The target is the PsbP protein from Marinilabiliales.

Target sequence: MRIPSFKISALLILILMFSCNTDIKKSELKMVNVIDLNGKFQVKLPENWKKEFNTTESSSGIISSDTARELKNKVIINVNWNLDTVYINPNLEQTLDSLNATVGLKTQMQKSGKIRAYRTSFNFSSGYDSTEKMQRNQYLYVLKKDSIKGYILMTATIFGDSILTEQSELVAEIVKTIKMNK

Starting binder sequence: MSRALRFVLRFLRDNPDLRRRFRRLFRRYQRVVRRRRRRRRRSRKDRDDLLFERARLEQAMQQLVMEAYNKQ

Folding the sequences together gives this model.
Amino acid sequence: MRIPSFKISALLILILMFSCNTDIKKSELKMVNVIDLNGKFQVKLPENWKKEFNTTESSSGIISSDTARELKNKVIINVNWNLDTVYINPNLEQTLDSLNATVGLKTQMQKSGKIRAYRTSFNFSSGYDSTEKMQRNQYLYVLKKDSIKGYILMTATIFGDSILTEQSELVAEIVKTIKMNK
Amino acid sequence: MSRALRFVLRFLRDNPDLRRRFRRLFRRYQRVVRRRRRRRRRSRKDRDDLLFERARLEQAMQQLVMEAYNKQ
């Protein structure tokens, strides 16, 4: 598992940056509730981030990011409700592993579990992006609640050679705010 | 064509409609990635739009693969 080296690096960077701005930014990030255009789900996202909505007959989604920031340290959140049925099991994880490789990402960690009332599949992947000339990191969550039709697919893409603790915490915070509507 | 792409297309072979849709999405994805590479006269808005389009196309491909998986 590759998490230990990331944790060590993040701690060292955090200590060096504890002079002021990291703590102030975290405490100043205001989250707002955003509902998709079809009312299938809601999620909390930073108030000042750009938000775009999309729909099809079978899906509805919100994509968001801080557009004022340069690509390094940018987090792109894409949350979609999809009408289809999903089965959260190891075969899904293997299938996503292959798809990740098609777009230049290697799966680093996968697990299934529960976030609040939702069964979940989690996938973390990364790869060097030859177009953007830096690492591209992706958190992927599939959320399902059996009493509600459809499922949620959320991705968080983070560009940069290391993931800051505040970025991983923001992603975890966002996914915990997802609520599917009937 | 990469080994991973070949695997995904083979995974989709029992669903020809999904396989065709995936190929279309992947070609659009490649075009968006190529446009990100060209630096010429792009505004900040245009660069951000390409990043969002890339992310949307990646998720659309993920959704297609999940749709095919669910039909097994």

All structures and binding outcomes here are predictions from a modelled interface, not measurements.

## Variant 1: p.Arg36Leu/p.Gln59Tyr

The pair p.Arg36Leu/p.Gln59Tyr is predicted to leave binding about the same, so the starting design stays. In binder helix 2, Leu36 gives up the arginine's salt bridge to target Glu132. In helix 3, Gln59 hydrogen-bonds to target Asn80, Thr155 and the Asn78 backbone. Tyrosine covers the same strands but bonds to the backbones of target Asn80 and Leu153. Gains and losses may cancel, though neither mutation is tested alone.

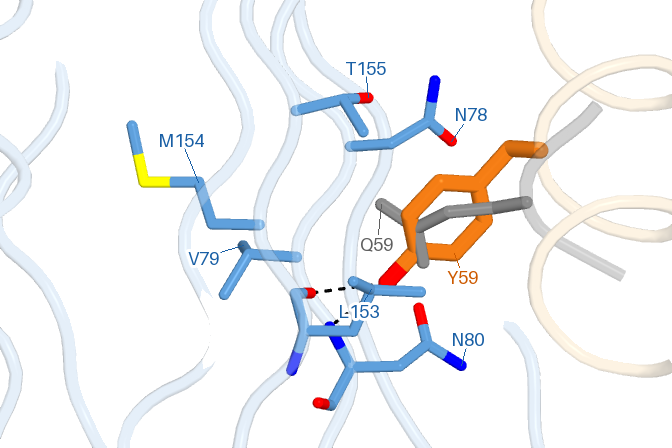
Binder p.Gln59Tyr, with the old side chain in gray, the new one in orange and target residues, including Asn78, Asn80, Leu153 and Thr155, in blue. The close-ups each come from a single predicted structure, whose polar contacts are dashed; the text follows the consensus of the predictions, so the two can differ.

## Variant 2: p.Phe7Ala/p.Gln62Ala

With p.Phe7Ala/p.Gln62Ala, expected binding is on a par with the start, and neither mutation is kept. Shortening Phe7 in binder helix 1 removes its contact with target Ser98, while Ala62 in helix 3 still reaches target Leu99. Alanine removes most of a side chain, so the result suggests that neither original residue is essential here.

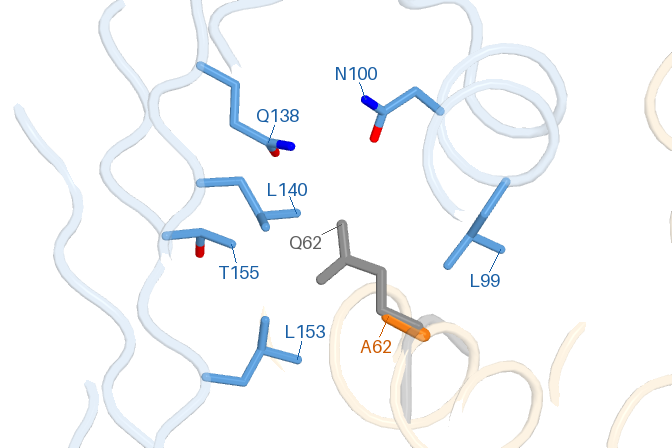
Binder p.Gln62Ala beside target Leu99, Gln138 and Leu140.

## Variant 3: p.Met61Phe

The helix 3 mutation p.Met61Phe is predicted to diminish binding and is dropped. Methionine only grazes target Leu99 and Val103, and phenylalanine only grazes Leu99. Such a small difference explains little. One possibility is that a rigid ring fits less easily than flexible methionine and disturbs other contacts: binder Phe26, for example, comes away from target Thr102.

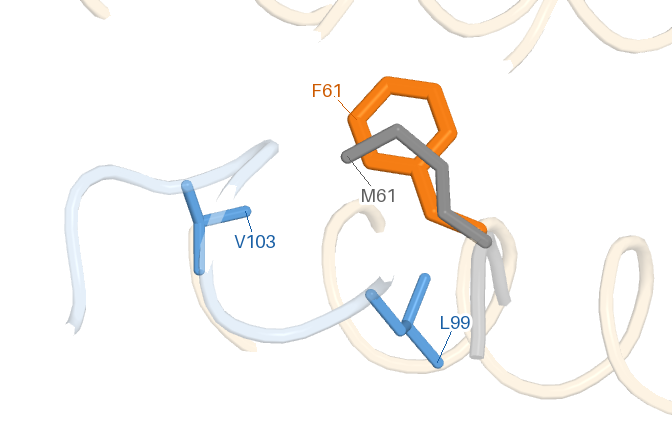
Binder p.Met61Phe with target Leu99 and Val103.

## Variant 4: p.Gln63Phe

Predicted binding holds steady with p.Gln63Phe, and the start remains the best design so far. Gln63, in binder helix 3, rests against target Asn82. Phenylalanine keeps that contact and extends to target Asn80, Tyr151 and Leu153. A ring is a reasonable match for this partly hydrophobic patch, but touching more of it brings no evident advantage.

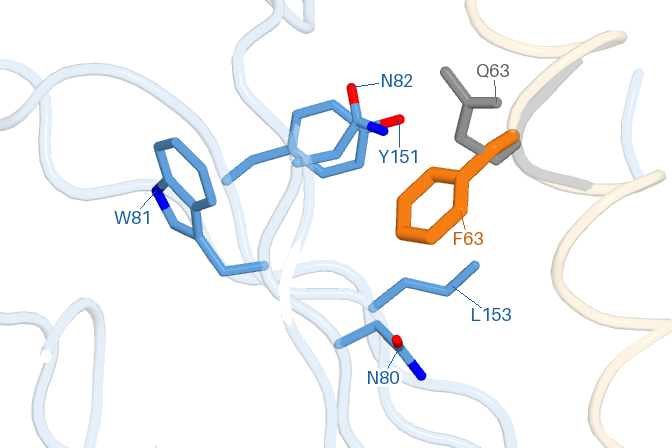
Binder p.Gln63Phe near target Asn80, Asn82, Tyr151 and Leu153.

## Variant 5: p.Glu58Tyr

The p.Glu58Tyr variant is expected to bind about as well as the start and is set aside. Glu58, in binder helix 3, forms a salt bridge with target Arg136. Tyrosine instead lies against target Leu99 and Val103 and hydrogen-bonds to Asn100. The position can apparently use either the charged strand residue or the neighboring target helix to similar effect.

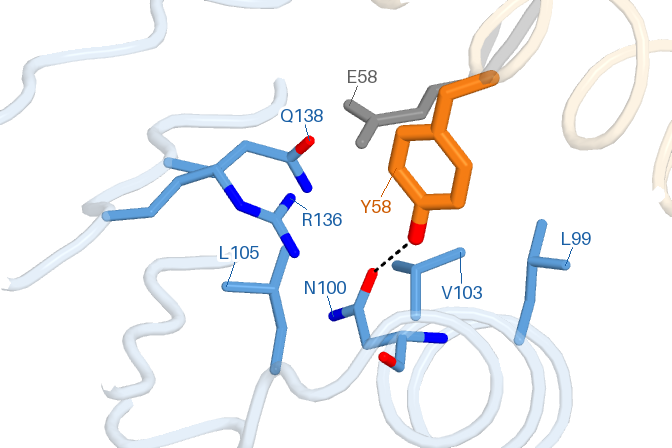
Binder p.Glu58Tyr among target Leu99, Asn100, Val103 and Arg136.

## Variant 6: p.Leu51Ala/p.Glu58Gln

Combining p.Leu51Ala/p.Glu58Gln in helix 3 makes no real difference to predicted binding, so neither is carried forward. Alanine loses most of the leucine's packing against target Leu71, Lys74 and Phe159. Binder Gln58 replaces the salt bridge with hydrogen bonds to target Arg136 and Gln138, and also touches Val103. As with tyrosine, a negative charge at position 58 looks optional when other contacts take its place.

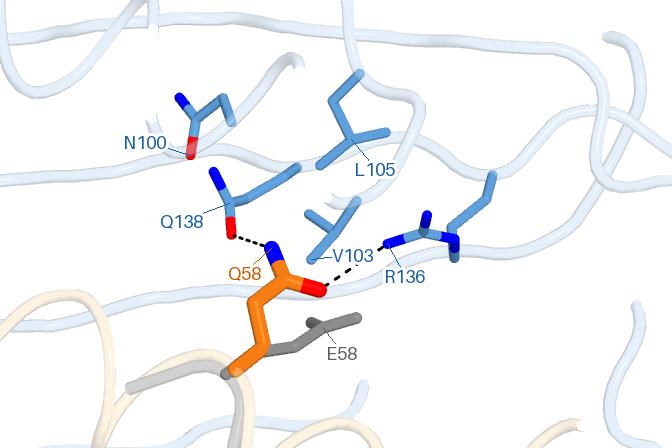
Binder p.Glu58Gln with target Val103, Arg136 and Gln138.

## Variant 7: p.Tyr69Asn

The mutation p.Tyr69Asn is predicted to boost binding, and this variant becomes the best design so far. Near the end of binder helix 3, Tyr69 hydrogen-bonds to target Asn89 and the Tyr87 backbone while leaning on Tyr87, Asn91 and Leu92. Asparagine preserves those hydrogen bonds and the Leu92 contact with a much smaller side chain. Next door, binder Asn70 gains a hydrogen bond to the target Tyr87 backbone.

Since this is a single mutation, it gets the credit. A plausible reason is that the compact amide, which can both donate and accept hydrogen bonds, satisfies the target loop without making it accommodate a ring.

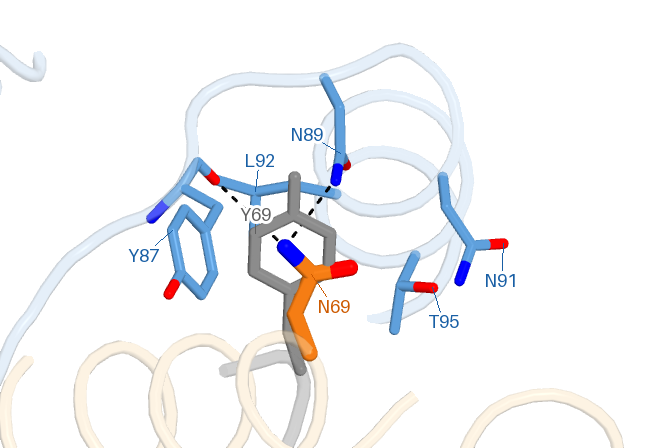
Binder p.Tyr69Asn beside target Tyr87, Asn89, Asn91 and Leu92.

## Variant 8: p.Leu5Lys/p.Arg44Glu

Adding p.Leu5Lys/p.Arg44Glu to the Asn69 design is expected to give a weaker binder, and both are discarded. In binder helix 1, Lys5 retains the leucine's packing and backbone hydrogen bond with target Thr102. In helix 3, Arg44 donates hydrogen bonds to the backbone of target Thr67 and Ala68, whereas glutamate makes no lasting contact. A carboxylate cannot donate to backbone carbonyls, which makes position 44 the likelier cause, although the lysine may contribute.

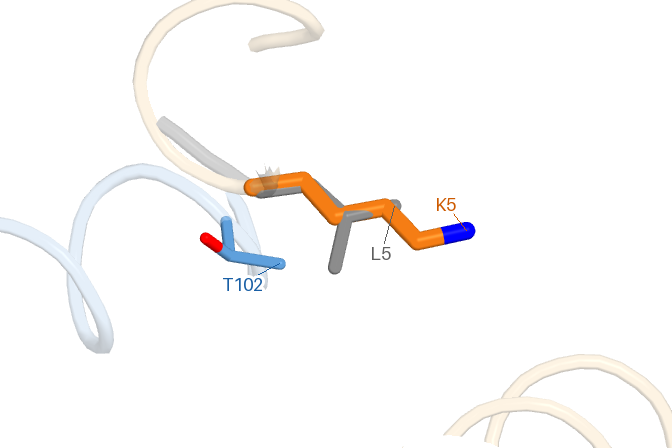
Binder p.Leu5Lys next to target Thr102.

## Variant 9: p.Phe22Met/p.Phe52Asn

For p.Phe22Met/p.Phe52Asn, the prediction is essentially unchanged binding, so the Asn69 design stands. Met22 in binder helix 2 only brushes target Leu99, where phenylalanine sits firmly. In helix 3, binder Phe52 spreads across target Lys50, Glu52, Ile63, Ser64, Ser65 and Ile76, and asparagine keeps only Ile63. Much of that surface is polar, which may be why the ring can go at little apparent cost.

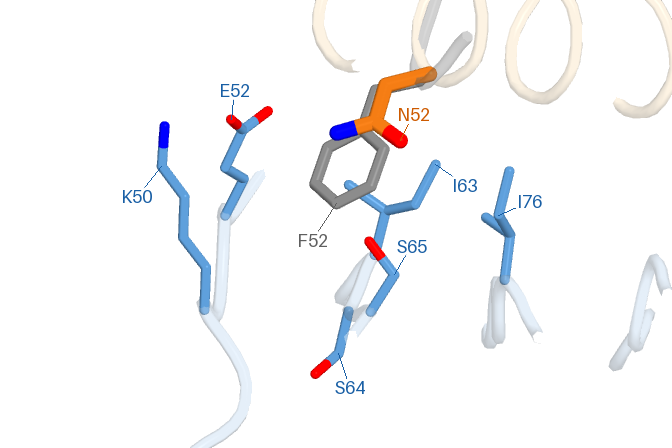
Binder p.Phe52Asn with target Lys50, Ile63, Ser65 and Ile76.

## Variant 10: p.Arg35Ala

The helix 2 mutation p.Arg35Ala is predicted to be neutral and is not retained. Neither arginine nor alanine makes a persistent target contact here, consistent with a position outside the interface.

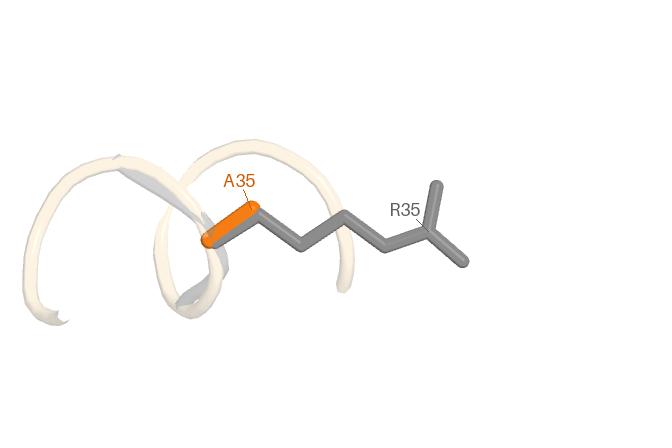
Binder p.Arg35Ala, with no target residue near enough to be drawn.

## Variant 11: p.Val8Asp/p.Asn69Thr

Together, p.Val8Asp/p.Asn69Thr are predicted to diminish binding, so Val8 and Asn69 stay. Val8, in binder helix 1, sits against target Ser98 and Leu99, but aspartate finds no stable partner. Nearby, binder Ala4 and Phe11 lose target Ala101 and Thr95, respectively. Binder Thr69 gives up the hydrogen bonds to target Tyr87 and Asn89 and merely skims Asn91 and Thr95.

Either mutation could be responsible. A charge is costly to bury beside leucine, and short, branched threonine may be unable to reach the amide's partners.

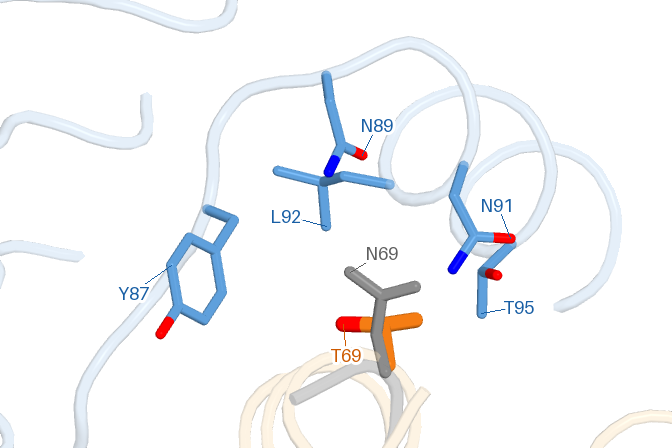
Binder p.Asn69Thr near target Tyr87, Asn89, Asn91 and Thr95.

## Variant 12: p.Gln63Thr

Expected binding with p.Gln63Thr is level with the best design so far, which stays in place. Binder Gln63 touches and hydrogen-bonds to target Asn82, whereas threonine hardly reaches Asn82, Tyr151 or Leu153. With phenylalanine also neutral, this helix 3 position appears tolerant of both size and polarity.

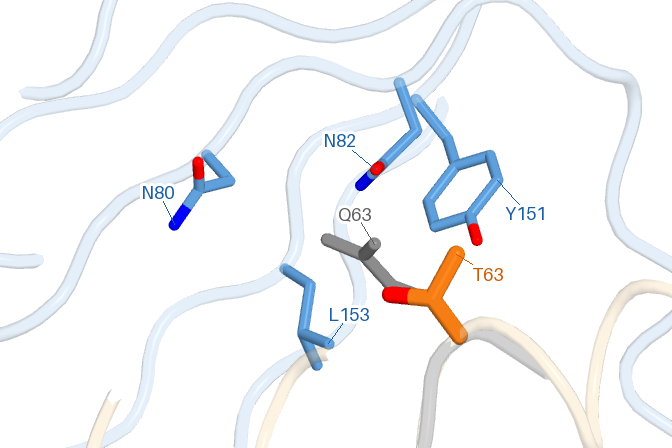
Binder p.Gln63Thr beside target Asn80, Asn82, Tyr151 and Leu153.

## Variant 13: p.Tyr29Asp/p.Asp48Leu

The p.Tyr29Asp/p.Asp48Leu variant is expected to be a much weaker binder and is rejected. In binder helix 2, Asp29 loses the tyrosine's contact with target Val103. In helix 3, Leu48 still touches target Thr67 and adds Lys50, but cannot form the aspartate's salt bridge to Lys74. The binder also shifts on the target, with its Ala4 and Leu5 leaving target Ala101 and Thr102.

Both mutations look chemically mismatched: one offers a charge to a hydrophobic residue, and the other removes a lysine's counter-charge. Their shares of the large loss cannot be separated.

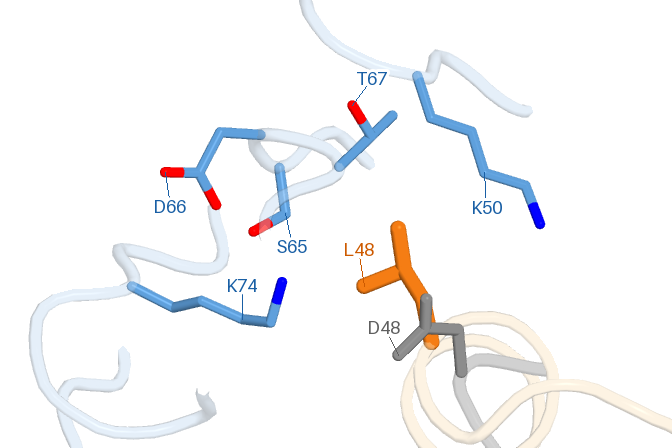
Binder p.Asp48Leu with target Lys50, Thr67 and Lys74.

## Variant 14: p.Phe52Glu/p.Gln59His

With p.Phe52Glu/p.Gln59His, the design is expected to be a stronger binder, and both helix 3 mutations join Asn69 in the best design so far. Binder Glu52 trades the ring's broad packing for a salt bridge to target Lys50 and a hydrogen bond to Ser65, while still touching Ile76. Binder His59 keeps the glutamine's hydrogen bonds to target Asn80 and Thr155 and its packing against Asn78 and Leu153, but loses the bonds to their backbones.

Glutamate is a tempting explanation, because it complements the target lysine as neither phenylalanine nor asparagine can. However, no variant isolates it or the histidine, so the gain belongs to the pair.

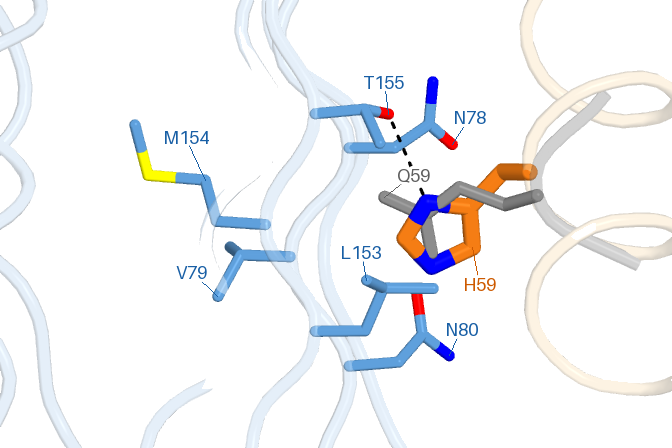
Binder p.Gln59His among target Asn78, Asn80, Leu153 and Thr155.

## Variant 15: p.Asp48Glu/p.Met61Tyr

Introducing p.Asp48Glu/p.Met61Tyr into helix 3 is predicted to diminish binding sharply, and neither is kept. Binder Glu48 has the same charge as aspartate, yet loses the salt bridge to target Lys74, perhaps because the longer chain misplaces the carboxylate. Binder Tyr61 keeps the methionine's contact with target Leu99 and adds Val103, while binder Ala4 and Leu5 lose target Ser98 and Thr102. The result echoes the earlier losses involving Asp48 and a ring at position 61, and either or both may matter.

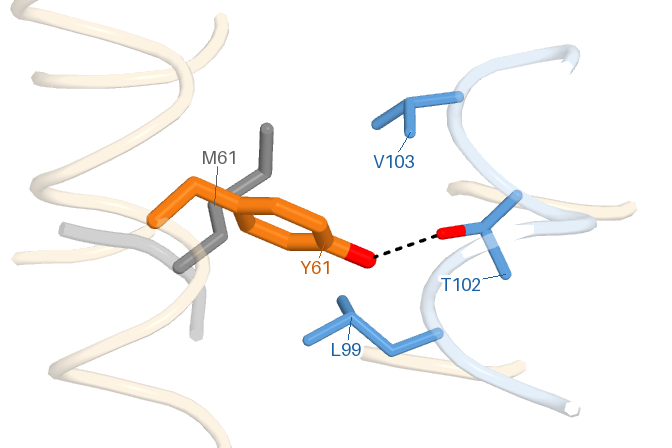
Binder p.Met61Tyr beside target Leu99, Thr102 and Val103.

## The resulting design

The overall best is variant 14, which carries p.Phe52Glu/p.Gln59His/p.Tyr69Asn. It is expected to be a much stronger binder than the start, and its interface is modelled with confidence.

Final sequence: MSRALRFVLRFLRDNPDLRRRFRRLFRRYQRVVRRRRRRRRRSRKDRDDLLEERARLEHAMQQLVMEANNKQ

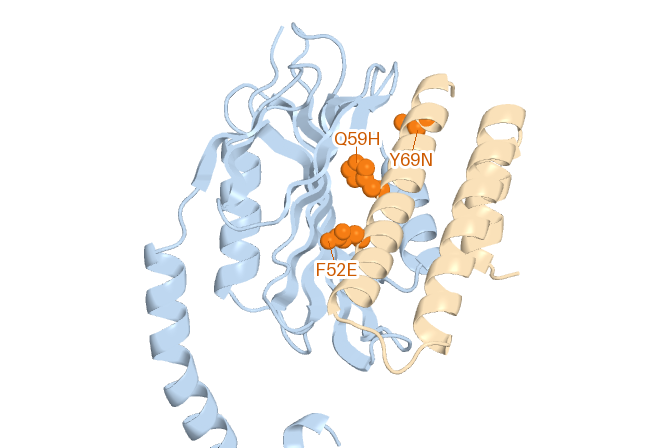
The whole final complex, with the target in pale blue, the binder in pale orange and the side chains that differ from the start as orange spheres.

## What this target wants

The predictions favor well-placed polar side chains along binder helix 3. At its start, acids meet the target's lysines: Asp48 pairs with target Lys74, and Asp49 and Glu52 with target Lys50. In the middle, binder His59, favored together with Glu52, hydrogen-bonds to target Asn80 and Thr155. Near the end, a compact amide at position 69 suits the target loop at Tyr87 and Asn89.

Hydrophobic packing completes the modelled interface. Binder Leu5, Val8, Phe11, Phe22, Phe26 and Tyr29 cover the target helix from Thr95 to Val103, and binder Met66, never varied, contacts target Leu92, Val142 and Tyr151. Binder positions 35, 58 and 63 accept the substitutions tried with little predicted effect.

The predictions argue against an aromatic ring at binder position 61. On the less direct evidence of paired mutations, they also disfavor acids at positions 8, 29 and 44, lysine at 5, threonine at 69, and replacing Asp48, even with glutamate. On this surface, they reward matched charge and reach more than added bulk.